# Mutating a minibinder against a HEPN domain-containing protein

The target is a HEPN domain-containing protein from Alphaproteobacteria.

Target sequence: MLERNIWRHGVFMLHQATECAYHCALLTLTLYSSKSHRIKVLRSQAEGADNRLIAAWPRGSRFSRRCFELLSRAYVEARYSSKYKIADEELAWLVERVKALQAVVEAVCRERLSI

Starting binder sequence: MSRERRRRILRRARERARSARRSSSARSGVYLVAAAVRAAEETGDEDEEFVRDLRAAGSPEEFARRLRRAFPSVFEGRESDAEAIARRFYRRLR

The two are predicted to dock like this:
């Protein structure tokens, strides 16, 4: 997953997983999920719908904010831009954050749907 | 809610559920399908083919089978999740 050419696919897939998690939360909580692929937009909407989602993305450090920015850019840039770079530590952090997001989304959705 | 808005909600819900079967998070697909079924129940829309198919099921067991047919990669190895959705929504879609 974290090998050289694989890391581009890996961070792109983390973006896709994040997008999917937010669409799941938004559809479950509001019956609406926008067409947007922009996870900044989806995050804002989802956190507004249920504030438990806020904790998935710590905001207190420059590192954490940079990592979310890198993830946001991955949809367009990760596969094809030679200027897009991500360090191993940033990618590892994102893997753990996406797992955390998925866990919170599952809890929220399970609660709302009673399944 | 207008008929056009209801159809948009359901179409989008189905698209997200279909996208989820390509996801590494297999549970997201189950919740997206459940949310689409809930949206159909709450909006009363009967125009979507999968909704009509589910409404036509004669039992919770048939409802679950129809879900698995409509979203096979979502419910592969998760047949009990399809049964849970059926138990929750079979009567509510009547």
């Amino acid at each position: 997953m974290l090998e050289r050419n694989i890391w581009r696919h890996g961070v792109f897939m983390l973006h896709q997983a994040t997008e999917c998690a937010y669409h799941c939360a938004l559809l479950t909580l509001t019956l609406y999920s926008s067409k947007s692929h922009r996870i900044k937009v989806l995050r804002s909407q989802a956190e507004g719908a249920d504030n438990r989602l806020i904790a998935a993305w710590p905001r207190g450090s420059r590192f954490s904010r940079r990592c979310f920015e890198l993830l946001s850019r991955a949809y367009v840039e990760a596969r094809y831009s030679s200027k897009y770079k991500i360090a191993d530590e940033e990618l590892a952090w994102l893997v753990e954050r996406v797992k955390a997001l998925q866990a919170v989304v599952e809890a929220v959705c399970r609660e709302r749907l009673s399944i | 809610m207008s008929r056009e808005r209801r159809r948009r909600i359901l179409r989008r819900a189905r698209e997200r559920a279909r996208s989820a079967r390509r996801s590494s998070s297999a549970r997201s697909g189950v919740y997206l399908v459940a949310a689409a079924v809930r949206a159909a129940e709450e909006t009363g829309d009967e125009d979507e083919e999968f909704v009509r198919d589910l409404r036509a099921a004669g039992s919770p067991e048939e409802f679950a089978r129809r879900l698995r047919r409509a979203f096979p990669s979502v419910f592969e190895g998760r047949e009990s999740d399809a049964e849970a959705i059926a138990r929750r929504f079979y009567r509510r879609l009547r």

Every structure and effect on binding described here is a computed prediction, plausible but unmeasured.

## 1. S24G

Binder S24 lies in the loop between helices 1 and 2 and has no lasting contact with the target. Against the starting design, S24G is predicted to make a far better binder, and this candidate becomes the incumbent, the design on which further mutations are made.

G24 only grazes target Q102, but its neighbors engage: binder S23 now meets target Q16, and binder S25 meets target C20. Glycine probably lets the loop bend in a way that seats both.

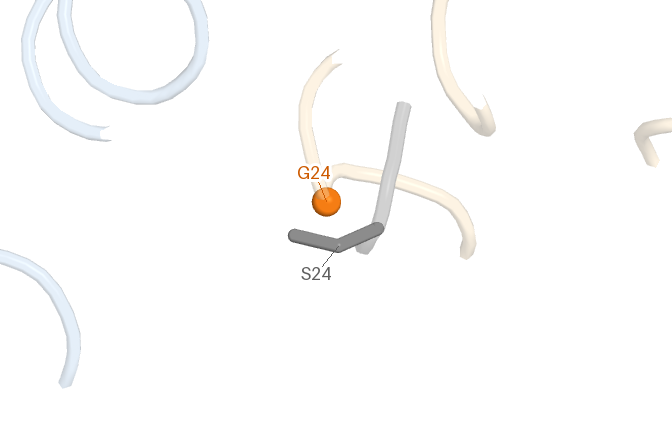
S24G, with no target residue near enough to draw; close-ups show the old side chain in gray, the new in orange and target residues in blue. Only one of the repeated predictions is pictured each time, with dashes for its possible hydrogen bonds; the text counts only contacts that most of the models share.

## 2. A35M

Binder A35, in helix 2, rests against target L27 and T28. With A35M in place, the binder is predicted to underperform the incumbent by a wide margin.

Methionine touches the same residues, but hydrogen bonds vanish between binder R38 and the target T28 backbone, and between binder R16 and target S33. The longer side chain may wedge the surfaces apart.

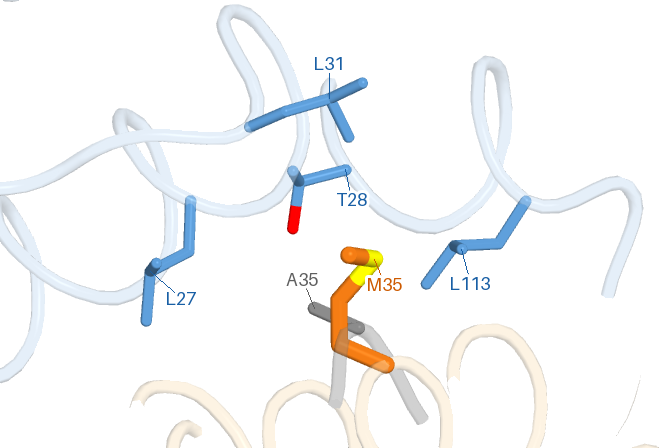
A35M beside target L27, T28, L31 and L113.

## 3. A34G

Binder A34, in helix 2, brushes target L113 and I115. If A34G is applied, binding is expected to go down.

Glycine keeps only a faint contact with target L113, and binder R12 and R16 lose their hydrogen bonds to target S33, although other contacts form. Flexibility that can suit a loop probably destabilizes this helix.

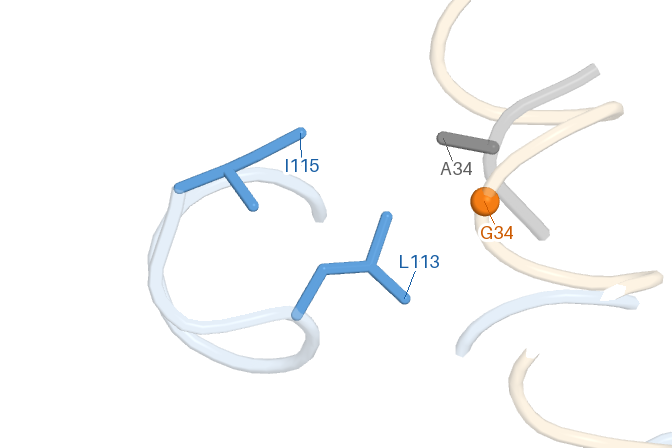
A34G beside target L113 and I115.

## 4. R22V

Binder R22, late in helix 1, hardly reaches target M13. Introduced into this binder, R22V is a predicted setback for binding.

Valine is just as peripheral, and binder S23 loses its contact with target Q16. A beta-branched residue suits helices less well than arginine, so it may disturb the approach to the loop.

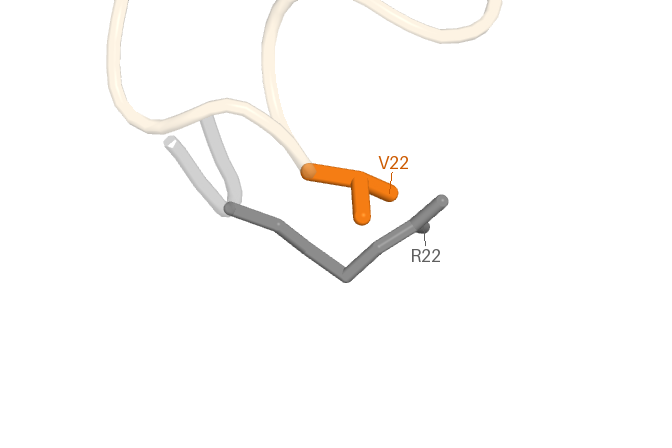
R22V, with no target residue near enough to draw.

## 5. L32Y

Binder L32, in helix 2, sits against target C24. The L32Y candidate's predicted affinity sinks far below the incumbent's.

The binder cannot be placed reliably on the target, so there are no new contacts to interpret. A space that fits leucine may be too tight for tyrosine's rigid ring.

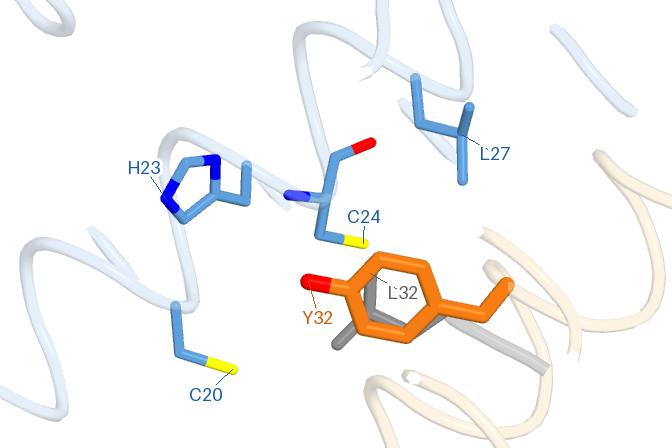
L32Y beside target C20, H23, C24 and L27.

## 6. Y31F

Binder Y31, in helix 2, lies against target E106, C109, R110 and I115, and hydrogen bonds to E106 and R110. Against the incumbent, Y31F is predicted to leave binding about unchanged, so tyrosine stays.

Phenylalanine gives up those hydrogen bonds but keeps the packing and also reaches target C24. This suggests that covering the patch matters more than the hydroxyl does.

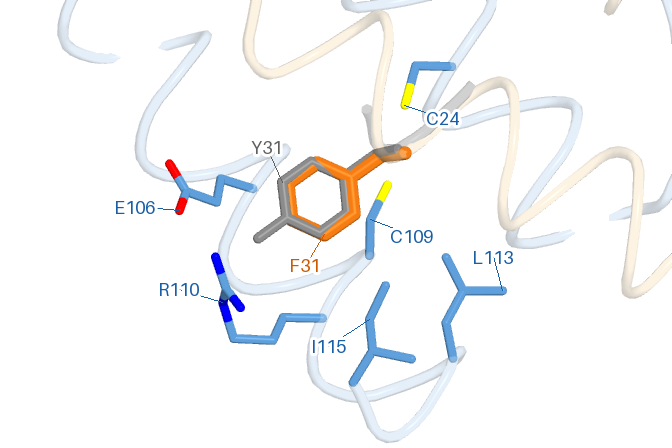
Y31F among target C24, E106, C109, R110, L113 and I115.

## 7. A39F

Binder A39, in helix 2, only skims target L31. With A39F in place, the binder is predicted to outbind the incumbent by a large margin, and the mutation is carried forward with S24G.

The ring settles against target L27 and L31, and binder R16 gains a hydrogen bond to target H23. The likely benefit is the burial of hydrophobic surface that alanine is too short to cover.

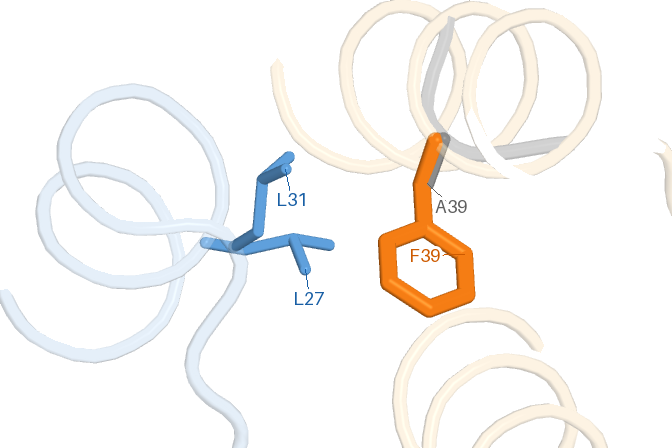
A39F beside target L27 and L31.

## 8. A35E

Binder A35 still points its methyl group at target L27 and T28. If A35E is applied, binding is expected to fall steeply.

No dependable bound arrangement emerges. Glutamate would presumably have to shed water and squeeze its charge against a largely nonpolar surface, which is costly.

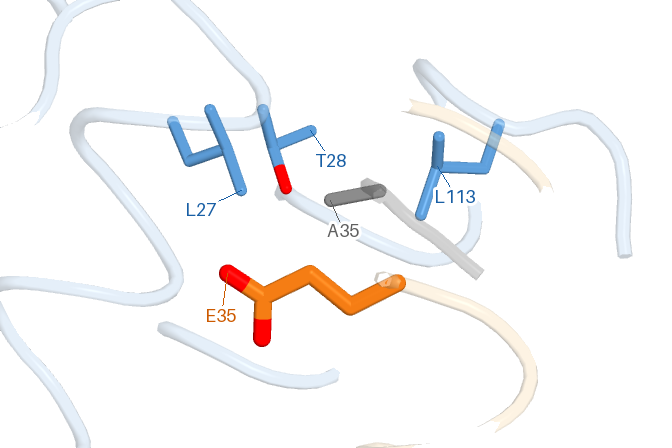
A35E, laid onto the incumbent's pose, beside target L27, T28 and L113.

## 9. Y31K

Binder Y31 covers target E106, C109, R110 and I115. Introduced here, Y31K is a severe setback for predicted binding.

The binder's position becomes uncertain, so any explanation is tentative. Lysine could in principle pair with target E106, but it replaces a broad hydrophobic surface with a thin chain and brings positive charge near target R110.

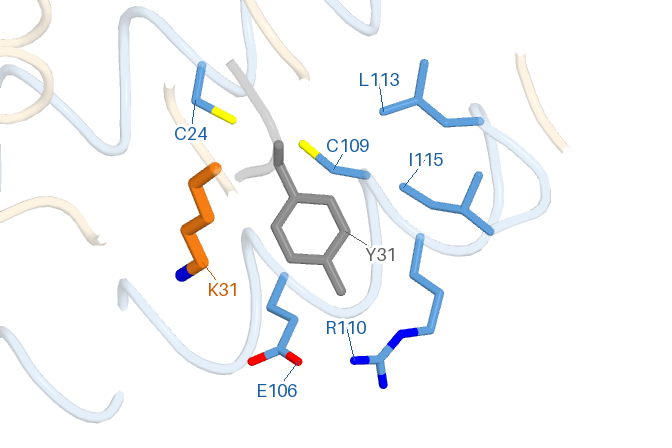
Y31K, laid onto the incumbent's pose, among target C24, E106, C109, R110, L113 and I115.

## 10. F89L

Binder F89, in helix 5, makes only glancing contact with target L113 and I115. The F89L candidate's computed affinity drops far below the incumbent's.

The modelled complex is unreliable, and such light contacts do not explain so large a loss. The ring may instead support the binder's own fold.

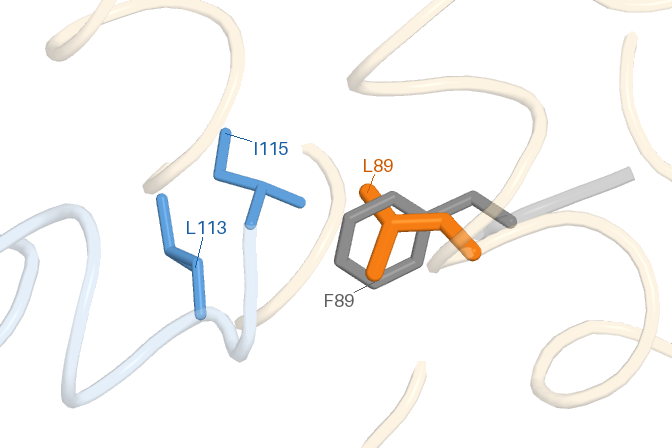
F89L beside target L113 and I115.

## 11. S25G

Binder S25, in the loop, leans on target C20. Against the incumbent, S25G is predicted to make a poorer binder.

Glycine loses that contact and merely brushes target Q102. Next to binder G24, another glycine may also leave the loop too mobile.

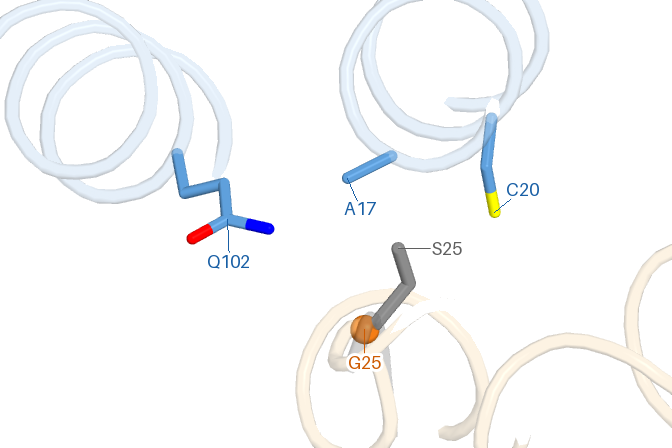
S25G beside target A17, C20 and Q102.

## 12. R16I

Binder R16, in helix 1, lies along target H23 and hydrogen bonds to it, to target S33 and to the target S34 backbone. With R16I in place, the binder is predicted to fall far short of the incumbent.

Isoleucine touches target C20 and H23, but its side chain cannot form hydrogen bonds. Binder R12 picks up a bond to target H23, apparently too little to replace the polar network of R16.

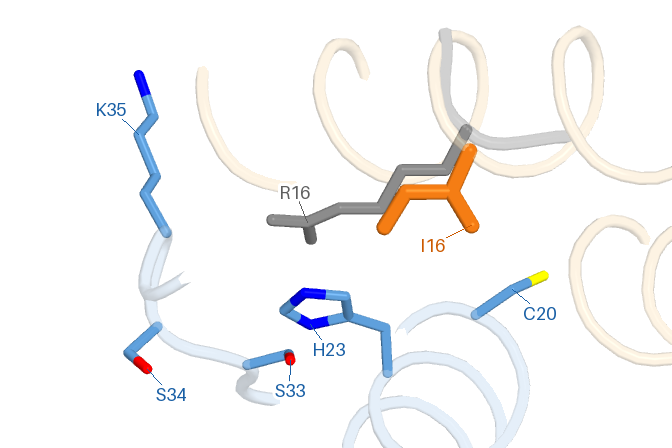
R16I beside target C20, H23, S33, S34 and K35.

## 13. G24F

Binder G24, in the loop, lightly touches target Q102. If G24F is applied, binding is expected to go down sharply.

The ring contacts target C20, A21, C24, Q102, V105 and E106, but the whole binder shifts. Binder R7 gains a salt bridge to target E3, while binder I9 and R12 lose contacts with target S33, and binder R16 loses its hydrogen bond to target H23. Making room for the ring seems to cost more than the new contacts return.

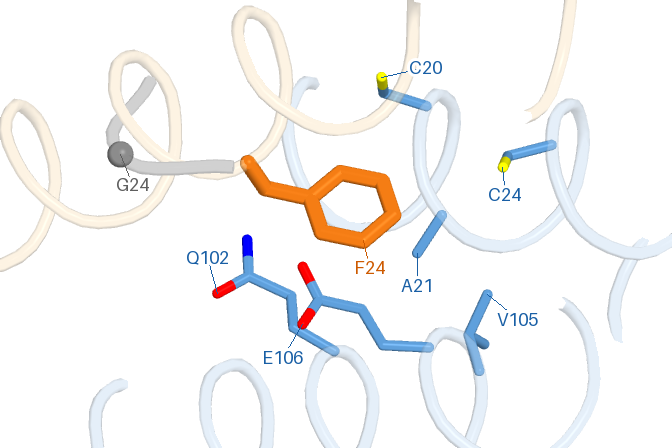
G24F, with the incumbent laid onto the new pose, among target C20, A21, C24, Q102, V105 and E106.

## 14. S28L

Binder S28, early in helix 2, scarcely reaches target C20, A21 and C24. Introduced into this binder, S28L is a predicted improvement for binding, and it joins S24G/A39F in the incumbent.

Leucine fits against target A21, Q102 and E106, and the binder G24 backbone gains a hydrogen bond to target Q102. Leucine probably fills space that serine leaves empty, and it also favors a helix.

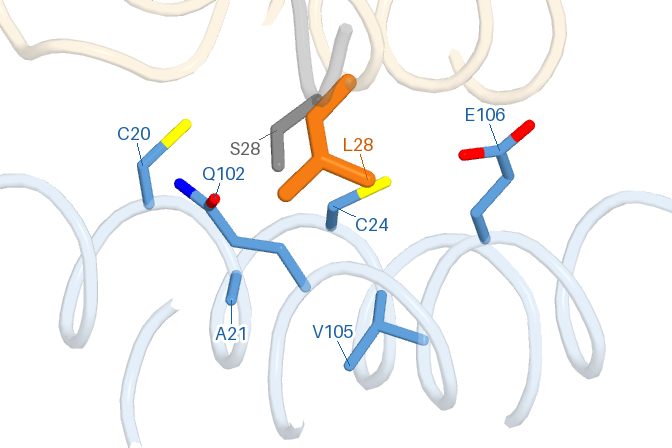
S28L among target C20, A21, C24, Q102, V105 and E106.

## 15. L28G

Binder L28 now occupies the space by target A21, Q102 and E106. The L28G candidate's predicted affinity sinks far below the incumbent's.

Glycine only grazes target C20 and C24, and binder R12 comes away from target S34. Removing the side chain likely opens a gap and loosens helix 2.

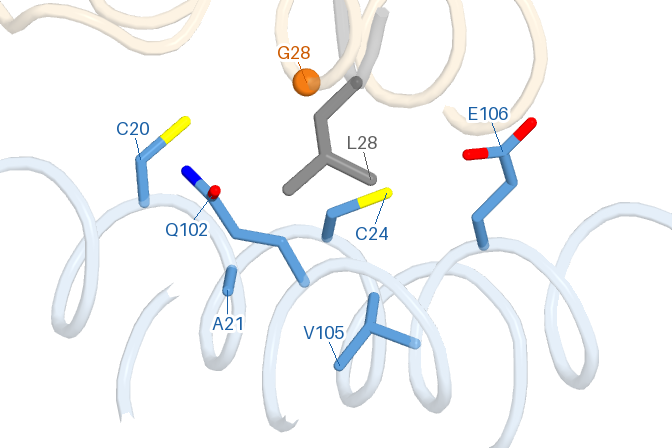
L28G among target C20, A21, C24, Q102, V105 and E106.

## 16. L28N

This candidate replaces binder L28, which touches target A21, Q102 and E106, with a polar residue of similar size. Against the incumbent, L28N is predicted to make a poorer binder.

Asparagine still meets target A21 and Q102 and hydrogen bonds to the Q102 backbone, but no longer rests on target E106. The bond apparently does not make up for leucine's nonpolar packing.

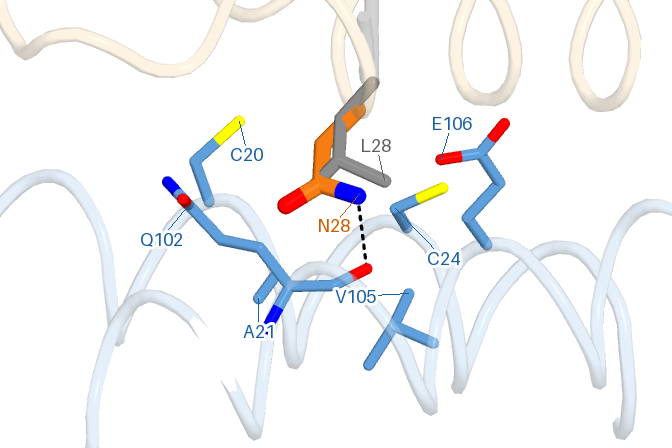
L28N among target C20, A21, C24, Q102, V105 and E106.

## 17. Y31L

In the incumbent, binder Y31 contacts target E106, C109, R110 and I115, with a hydrogen bond to R110. With Y31L in place, the binder is predicted to roughly match the incumbent, which is retained.

Leucine holds on to target E106, C109 and R110, without the hydrogen bond or the I115 contact. Taken with Y31F and Y31K, this suggests that the position needs hydrophobic bulk, aromatic or not.

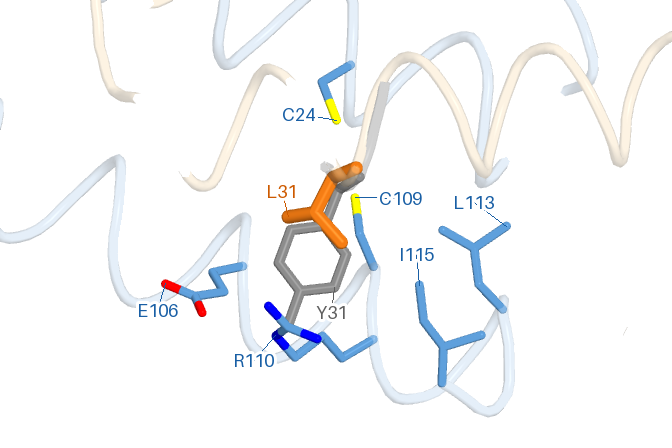
Y31L among target C24, E106, C109, R110, L113 and I115.

## 18. A35I

Binder A35 remains against target L27 and T28. If A35I is applied, binding is expected to go down.

Isoleucine adds contacts with target C24 and L113, but binder F39 parts from target L27 and binder R16 loses its hydrogen bond to target S33. Even hydrophobic bulk here seems to displace more useful contacts.

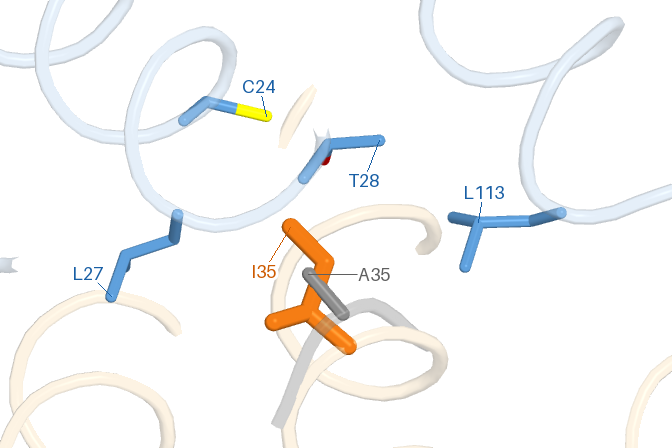
A35I beside target C24, L27, T28 and L113.

## 19. A35E

Glutamate again replaces binder A35 opposite target L27 and T28, this time with S28L present. In this background, A35E is a large setback for predicted binding.

Glutamate lies against the same target residues with no salt bridge, and binder R16 loses its hydrogen bonds to target H23 and S33. All the replacements at position 35 point to a shortage of room, probably compounded here by buried charge.

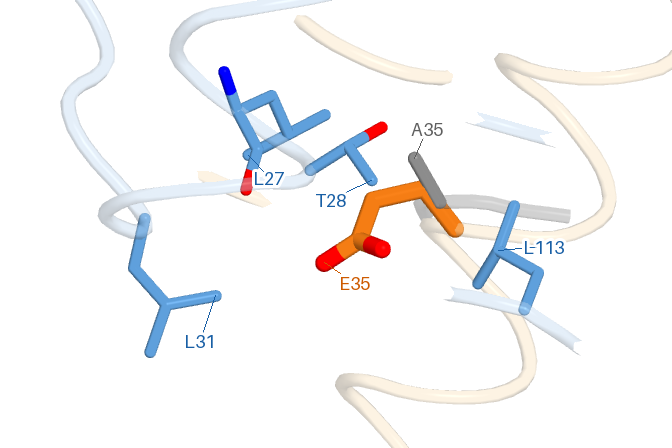
A35E beside target L27, T28, L31 and L113.

## What this target wants from a binder

The best design is candidate 14, which carries S24G/S28L/A39F. It is predicted to bind far better than the start, with a confidently modelled interface.

Final binder sequence: MSRERRRRILRRARERARSARRSGSARLGVYLVAAAVRFAEETGDEDEEFVRDLRAAGSPEEFARRLRRAFPSVFEGRESDAEAIARRFYRRLR

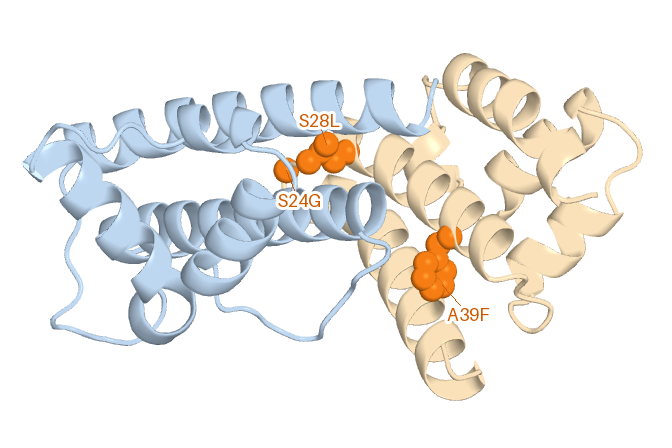
The final complex, with the target pale blue, the binder pale orange and the changes S24G/S28L/A39F as orange spheres.

The predictions favor a hydrophobic face on binder helix 2, with each side chain sized to its space. Leucine suits position 28, against target A21, Q102 and E106, and position 32, against target C24. Position 31 accepts tyrosine, phenylalanine or leucine over target C109 and R110. Position 35 does best as a small alanine against target L27 and T28, whereas position 39 benefits from a phenylalanine that reaches target L27 and L31.

Around this face, the predictions favor binder R16 for hydrogen bonds to target H23, S33 and S34, and a binder loop with G24 and S25 beside target C20 and Q102. Binder R27 pairs with target E106, and binder R38 and R88 bond to the backbones of target T28 and L113, respectively, though no candidate tests these arginines.

The predictions disfavor extra bulk at binder positions 24, 32 and 35, lysine at 31, glutamate at 35, a small or polar residue at 28, and glycine at 25 or 34. They also favor keeping binder R22 and F89, which touch the target only lightly but may hold the binder in shape.